Interviewer: The target is an acyl carrier protein from Nocardiaceae, possibly a single domain of it: MTVSDTADRTIAHTVVECINLEVPSVPLDVDRDAELAAYGLNSMKAVEVLFGLEDAFHISIEEDELADDTFVSVQSIVDFLVKEKNVADH

The starting nanobody, numbered sequentially, is: EVQLVESGGGTVQPGGSLRLSCEVSGTTVSDNDMGWDRQAPGKQRELVATIDRDGDTDYADSVKGRFAISRDKDKNTVYLEMNNLKPEDTAVYYCDVLFRRGSRVRRGLSWGQGTQVTVSS

Predicted starting complex, target first:
Amino acid sequence: MTVSDTADRTIAHTVVECINLEVPSVPLDVDRDAELAAYGLNSMKAVEVLFGLEDAFHISIEEDELADDTFVSVQSIVDFLVKEKNVADH
Amino acid sequence: EVQLVESGGGTVQPGGSLRLSCEVSGTTVSDNDMGWDRQAPGKQRELVATIDRDGDTDYADSVKGRFAISRDKDKNTVYLEMNNLKPEDTAVYYCDVLFRRGSRVRRGLSWGQGTQVTVSS
Repeated sequence: MTVSDTADRTIAHTVVECINLEVPSVPLDVDRDAELAAYGLNSMKAVEVLFGLEDAFHISIEEDELADDTFVSVQSIVDFLVKEKNVADH
Repeated sequence: EVQLVESGGGTVQPGGSLRLSCEVSGTTVSDNDMGWDRQAPGKQRELVATIDRDGDTDYADSVKGRFAISRDKDKNTVYLEMNNLKPEDTAVYYCDVLFRRGSRVRRGLSWGQGTQVTVSS
């Protein structure tokens, strides 16, 4: 396992914790590709998750940086954080 | 899922008045902080009026004294009464559910199409 793979798993774990806080029906071991809407994530809860992500990763997320599919799954959120916000590159 | 539908826009002469409406579904207007923002072509979105869940209102300096936000719990609707309209008020107006954490204020990730207000002579 490379350092990059370890960082991705740590990022995913933190993302899931942020989501679980707002949508407790999302289990902490949820499949990274599972559709979060099926567990009850909606647009209002997603805003609260955004606040949590900003706090957890010490970043600022602007609304125009988000795509329609950013909150589909844990993996899509992780990909956004890594690719667009450079989380875990530092 | 929250939906917001704005209406009541139109074209008026300077000094005119309009009343915008925002019908909300999927949540209740009295349980949330609500607001109106606007965006003119080529400009950034501007939050112009807010009403918190206690009913306290706040306004941008550019509209203070001319605009009034209110809500109707029975109709689950938010209003913006706009008086003494100026050409600078020309924009698409959007209704929002507002979210706060500390000093951060963020609008929701779903919003309606907005309603066009045009002020021209």

Designer: Every structure and outcome discussed here is computed, and none is measured.

Interviewer: The first step puts tyrosine in place of Phe99 and isoleucine in place of Leu109, both in the nanobody's CDR3 loop. What happens?

Designer: It underperforms the parent, meaning the best design so far, by a wide margin in silico, with no reliable docking. Phe99 lies against the target's Met44, Val47 and Phe51, and Leu109 against its Ala46, Val47, Leu50 and Phe71. This greasy surface may tolerate an added hydroxyl or altered branching poorly.

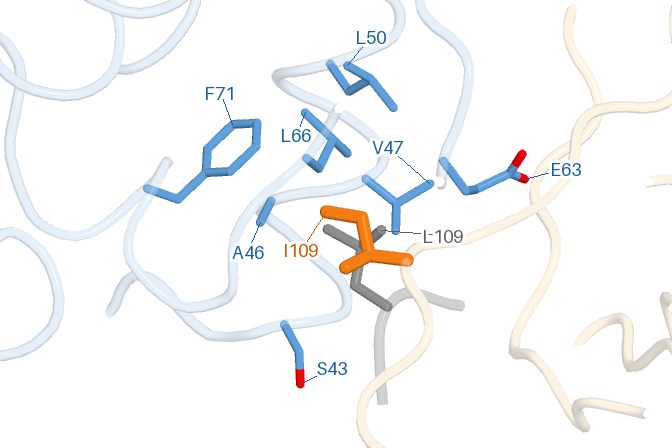
Isoleucine in place of Leu109 near target Ala46, Val47, Leu50 and Phe71, with the old side chain gray, the new one orange and target residues blue. Only one of the repeated predictions is pictured each time, with dashes for its possible hydrogen bonds; some don't hold up in repeat predictions, and the text doesn't count them.

Interviewer: What about valine in place of Arg104, isoleucine in place of Arg106 and histidine in place of Arg107?

Designer: These swaps are expected to hurt badly, and no convincing complex forms. In the parent, Arg104 makes salt bridges with target Glu54 and Asp55, Arg106 with Glu54, and Arg107 with Glu63. Stripping so much positive charge from a loop facing acidic residues is the likely problem.

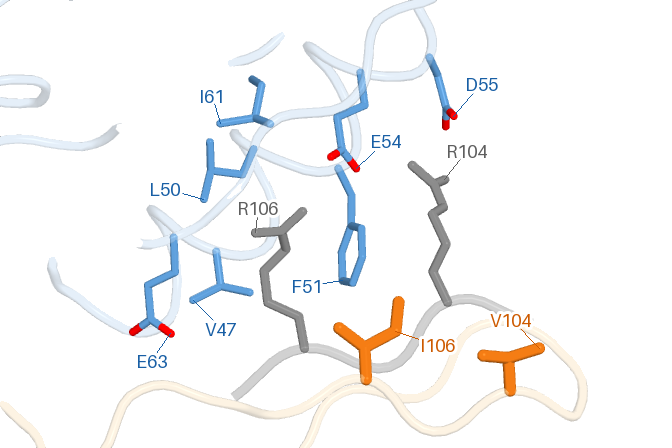
Isoleucine in place of Arg106 and valine in place of Arg104, overlaid on the parent's pose near target Phe51, Glu54 and Asp55.

Interviewer: And glutamine in place of Arg101, with tyrosine in place of Leu109?

Designer: That underperforms heavily in silico, leaving the placement uncertain. Arg101, also in CDR3, pairs with target Glu22, Glu48 and Asp55, which neutral glutamine cannot do in the same way. Tyrosine may also crowd leucine's space.

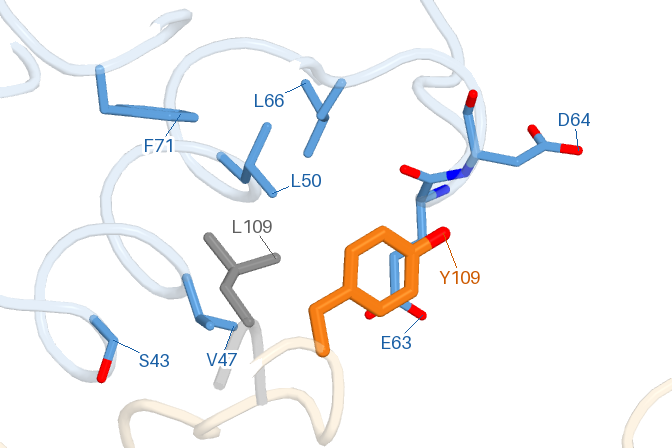
Tyrosine in place of Leu109, overlaid on the parent's pose near target Val47, Leu50 and Phe71.

Interviewer: In CDR1, how does tryptophan in place of Asn32 fare?

Designer: It comes out about level in silico. Asn32 only grazes target Met44, while the larger ring rests against it, as does the nanobody's Val97 in this variant. The extra contact brings no evident gain, so the starting design remains the parent.

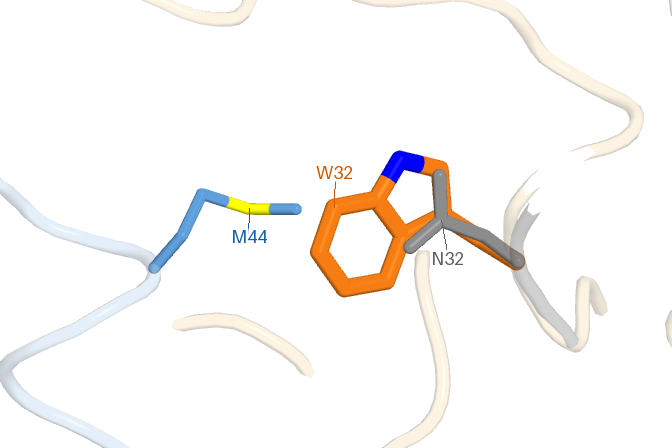
Tryptophan in place of Asn32, beside target Met44.

Interviewer: Next comes methionine in place of Phe99, with lysine in place of Arg106.

Designer: This pair outperforms the parent in silico and is carried forward. Met99 keeps target Met44 and Val47 but trades Phe51 for Glu48. Lys106 preserves arginine's contacts with target Val47, Leu50 and Phe51, its salt bridge to Glu54 and its hydrogen bond to the Ile61 backbone, and it also reaches Glu63. The nanobody's Arg104 gains a hydrogen bond to the target's Phe51 backbone, while its Arg107 stops packing against target Glu63. Slimmer side chains may let the loop settle better, though this step cannot divide the credit.

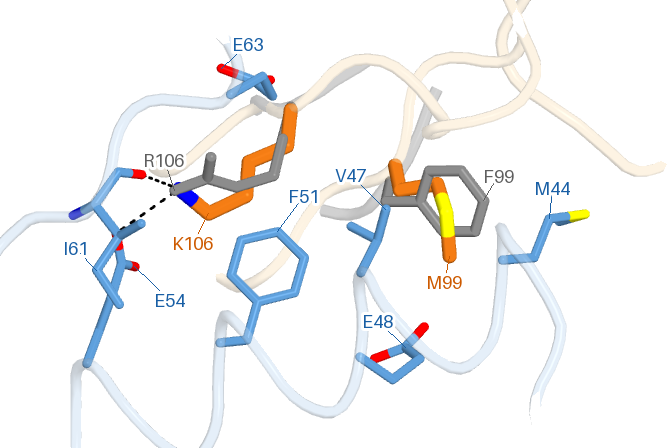
Lysine in place of Arg106 and methionine in place of Phe99, near target Met44, Val47, Phe51 and Glu54.

Interviewer: From that parent, what of isoleucine in place of Arg101, lysine in place of Arg107 and glutamate in place of Gly108?

Designer: They are expected to hurt severely, and docking becomes unreliable. Isoleucine cannot make Arg101's salt bridges, and glutamate brings negative charge to a position skimming the target's hydrophobic Val47. Lysine looks milder, since the parent's Arg107 bonds to target Glu63 through a backbone hydrogen bond.

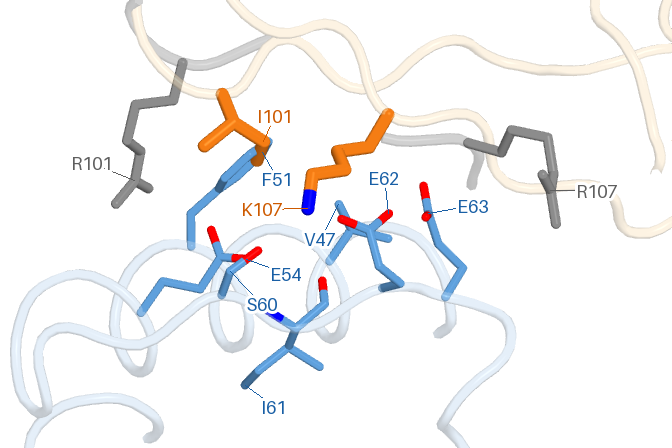
Isoleucine in place of Arg101 and lysine in place of Arg107, overlaid on the parent's pose near target Phe51, Glu54 and Glu63.

Interviewer: Suppose we put glutamate in place of Arg100 and arginine in place of Lys106.

Designer: The variant underperforms greatly in silico and finds no dependable pose. Arginine at 106 docks in the starting design, so suspicion falls more on Glu100. Arg100 only brushes target Phe51, but reversing its charge could weaken the loop's attraction to the acidic surface.

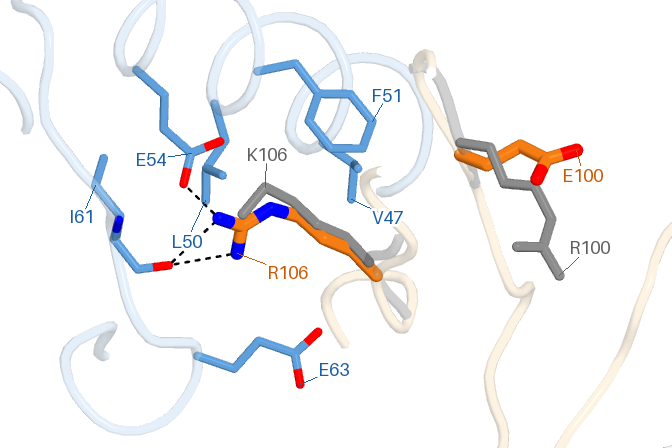
Arginine in place of Lys106 and glutamate in place of Arg100, near target Phe51, Glu54 and Glu63.

Interviewer: What does tryptophan in place of Met99 do alone?

Designer: It is expected to hurt a great deal, with no trustworthy complex predicted. Methionine fits against target Met44, Val47 and Glu48, and a rigid double ring is probably too large there.

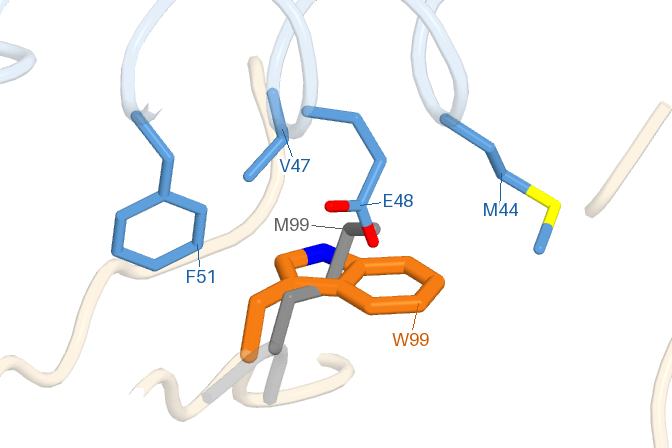
Tryptophan in place of Met99, near target Met44, Val47, Glu48 and Phe51.

Interviewer: How about tyrosine in place of Lys106 and valine in place of Leu109?

Designer: That underperforms in silico, though it still docks. Tyrosine keeps lysine's packing and the hydrogen bond to target Ile61, but loses the Glu54 salt bridge. The shorter valine touches target Met44, giving up leucine's contacts with Ser43, Ala46, Val47 and Leu66. The nanobody's Arg101 also shifts from target Glu22 and Glu48 to Glu54. Lost charge and lost reach could both contribute.

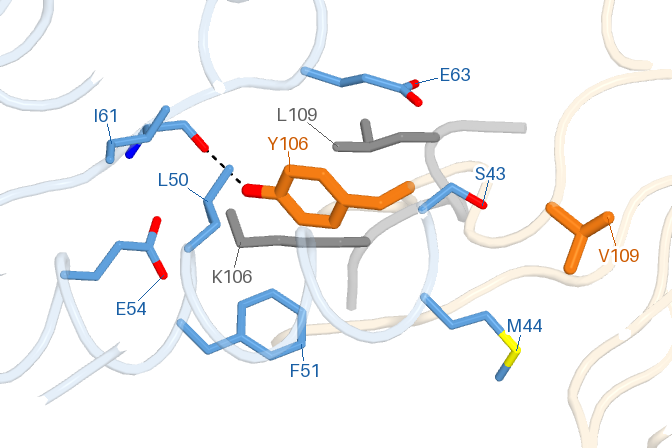
Tyrosine in place of Lys106 and valine in place of Leu109, near target Met44, Phe51, Glu54 and Ile61.

Interviewer: And isoleucine in place of Val97, at the base of CDR3, with leucine in place of Arg104?

Designer: In silico, it underperforms sharply and has no settled placement. Val97 has just a glancing contact with target Met44. Leucine might still lie against target Phe51, but cannot supply Arg104's salt bridges to Glu54 and Asp55, which seems the bigger loss.

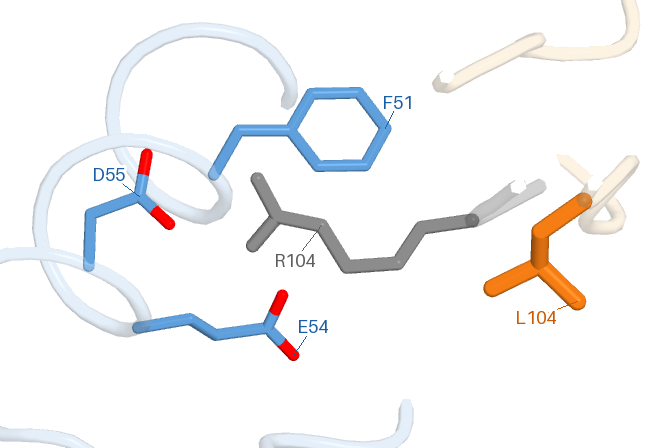
Leucine in place of Arg104, overlaid on the parent's pose near target Phe51, Glu54 and Asp55.

Interviewer: Take tryptophan in place of Lys106 and serine in place of Leu109.

Designer: Those swaps are expected to hurt considerably, and the docking is no longer credible. Tryptophan adds bulk and removes the charge that pairs with target Glu54. Small, polar serine offers little to cover target Ala46, Val47 and Leu66. Either could be responsible.

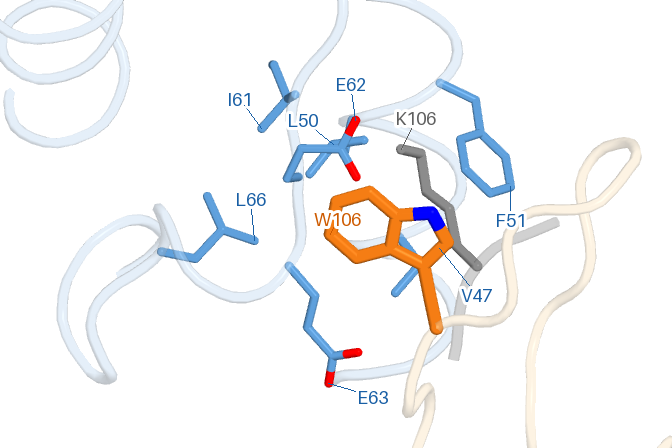
Tryptophan in place of Lys106, near target Val47, Leu50, Phe51 and Glu63.

Interviewer: Back in CDR1, what about asparagine in place of Asp31?

Designer: It is expected to make no real difference, and the parent stays. Neither residue keeps a lasting contact with the target, so this charge may be too remote to matter.

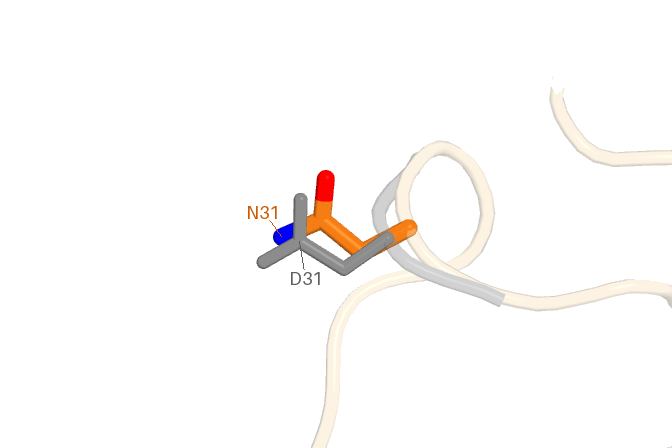
Asparagine in place of Asp31, with no target residue close enough to draw.

Interviewer: Now phenylalanine in place of Met99, together with tryptophan in place of Arg104?

Designer: The combination underperforms by a long way in silico, without a reliable pose. Phenylalanine at 99 docks in the starting design, which points toward Trp104. An aromatic ring might suit target Phe51, but offers no charge to Glu54 and Asp55.

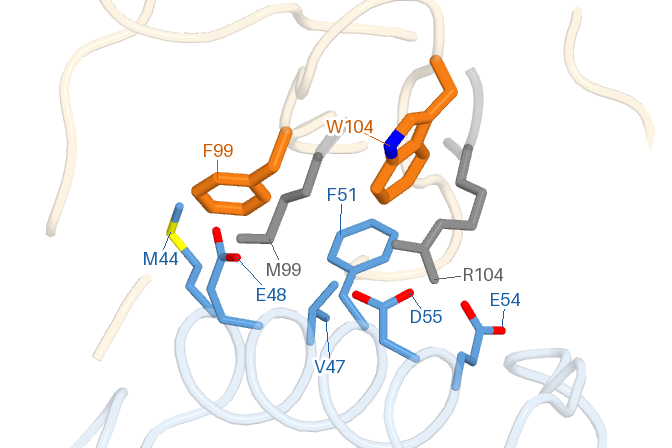
Tryptophan in place of Arg104 and phenylalanine in place of Met99, overlaid on the parent's pose near target Met44, Phe51, Glu54 and Asp55.

Interviewer: What follows from glycine in place of Arg104 and tyrosine in place of Val105?

Designer: This is expected to hurt badly, and the model cannot place the nanobody with confidence. Glycine removes Arg104's entire side chain and may loosen the loop. Val105 only skims target Glu63, so the contacts say little about tyrosine's part.

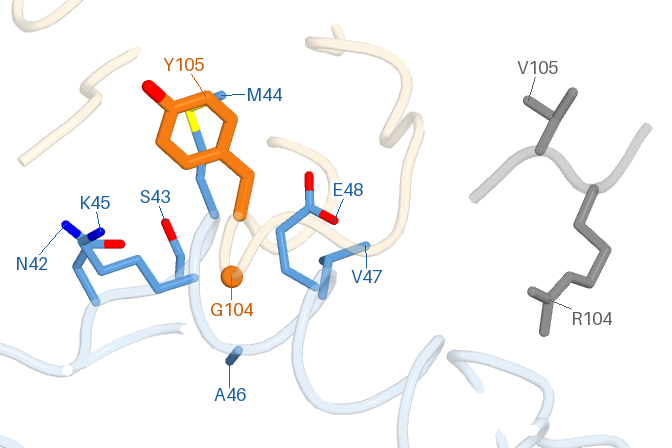
Glycine in place of Arg104 and tyrosine in place of Val105, overlaid on the parent's pose, with target Met44, Val47 and Glu48 drawn.

Interviewer: Consider isoleucine in place of Thr28, tryptophan in place of Asn32 and isoleucine in place of Gly108.

Designer: Together they outperform the parent in silico, and all are kept. Gly108 hardly reaches target Val47, whereas isoleucine settles against Ser43 and Met44. Trp32 also lies on target Met44, and Arg107 regains its packing against target Glu63. Position 28, in CDR1, has no stable contact either way. Since Trp32 alone changed little earlier, fuller hydrophobic cover from Ile108 is a plausible explanation, though it is not isolated.

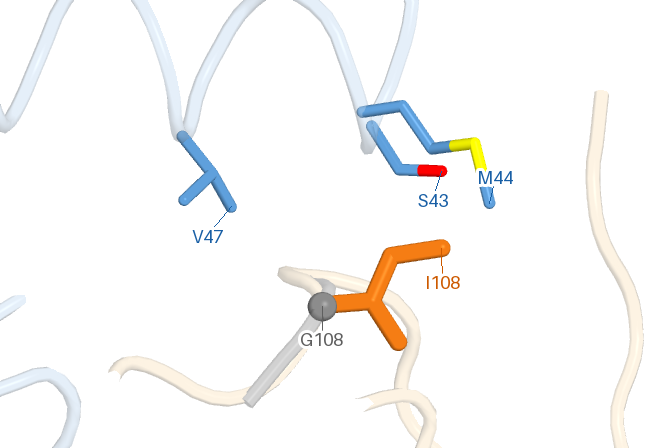
Isoleucine in place of Gly108, near target Ser43, Met44 and Val47.

Interviewer: On that parent, how do alanine in place of Val105, phenylalanine in place of Ile108 and asparagine in place of Ser110 fare?

Designer: They underperform markedly in silico, despite still docking. Phe108 touches target Ser43 and Met44 as isoleucine does, and positions 105 and 110 stay marginal. Trp32 loses target Met44 and Leu109 loses target Ala46, although new contacts appear, including framework Trp111 against target Leu41 and Ala46. The ring may displace its neighbors, but the contacts don't account for so large a drop.

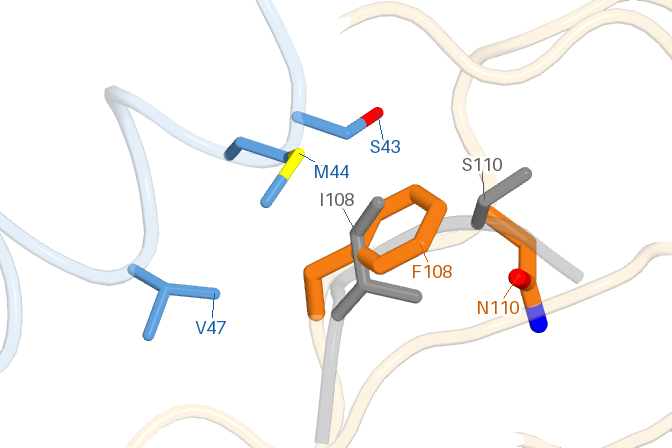
Phenylalanine in place of Ile108 and asparagine in place of Ser110, near target Ser43, Met44 and Val47.

Interviewer: And threonine in place of Ser110, alone?

Designer: That swap is expected to help, and it joins the parent. Both residues merely brush target Ser43, but the neighboring Trp111 now rests against target Ala67. The benefit may be indirect, with branched threonine steadying the end of CDR3.

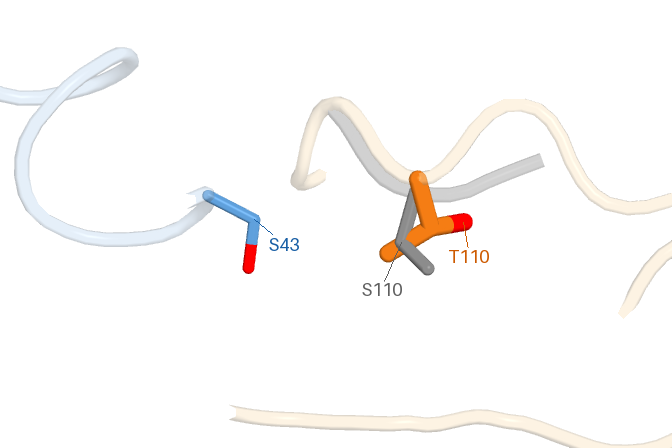
Threonine in place of Ser110, beside target Ser43.

Interviewer: What about phenylalanine in place of Met99 by itself?

Designer: It underperforms in silico, so methionine stays. The ring keeps target Met44 and Val47 and trades Glu48 for Phe51. Meanwhile the nanobody's Thr27 loses target Met44, and its Arg104 loses the hydrogen bond to the target's Phe51 backbone. That bond first appeared with Met99, suggesting that the flexible side chain lets its neighbors seat better.

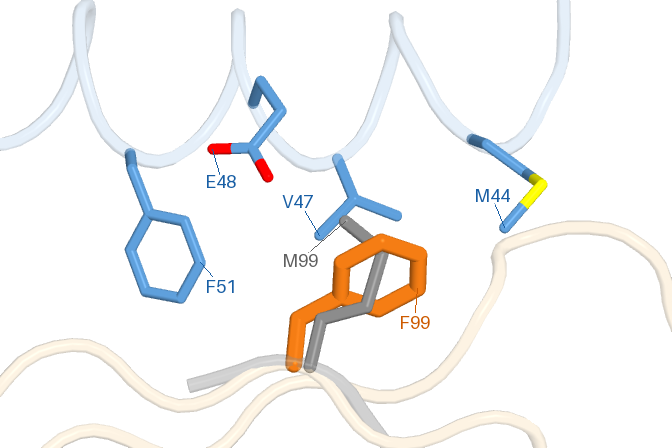
Phenylalanine in place of Met99, near target Met44, Val47, Glu48 and Phe51.

Interviewer: Which design is best overall?

Designer: The one carrying Ile28, Trp32, Met99, Lys106, Ile108 and Thr110. It far outperforms the start in silico, although its predicted interface is only moderately certain.

Its sequence is: EVQLVESGGGTVQPGGSLRLSCEVSGTIVSDWDMGWDRQAPGKQRELVATIDRDGDTDYADSVKGRFAISRDKDKNTVYLEMNNLKPEDTAVYYCDVLMRRGSRVKRILTWGQGTQVTVSS

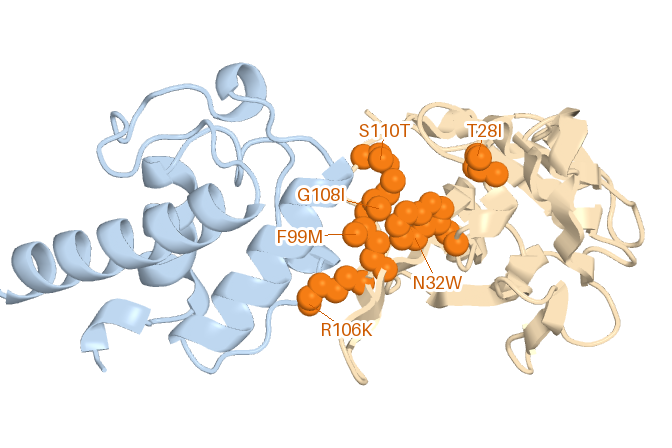
The whole final complex, with the target pale blue, the nanobody pale orange and side chains that differ from the start as orange spheres.

Interviewer: So what does this target want from a binder?

Designer: The predictions favor hydrophobic cover combined with positive charge, mostly from CDR3. Target Met44 is surrounded by the nanobody's Val2, Thr27, Trp32, Met99 and Ile108. At 99, flexible methionine does better than phenylalanine and far better than tryptophan. Leu109 and Trp111 cover the target's stretch from Glu63 to Phe71, with threonine preferred over serine at 110.

The charge comes from long, basic side chains. Arg101 pairs with target Glu48 and Asp55, Arg104 with Glu54 and Asp55, and Lys106 with Glu54, while all of them also lie against target Phe51.

The predictions argue against removing those charges, adding glutamate to CDR3 or replacing Leu109. Those swaps always come alongside others, so the warning rests on a repeated pattern and no single one is proven to be the cause.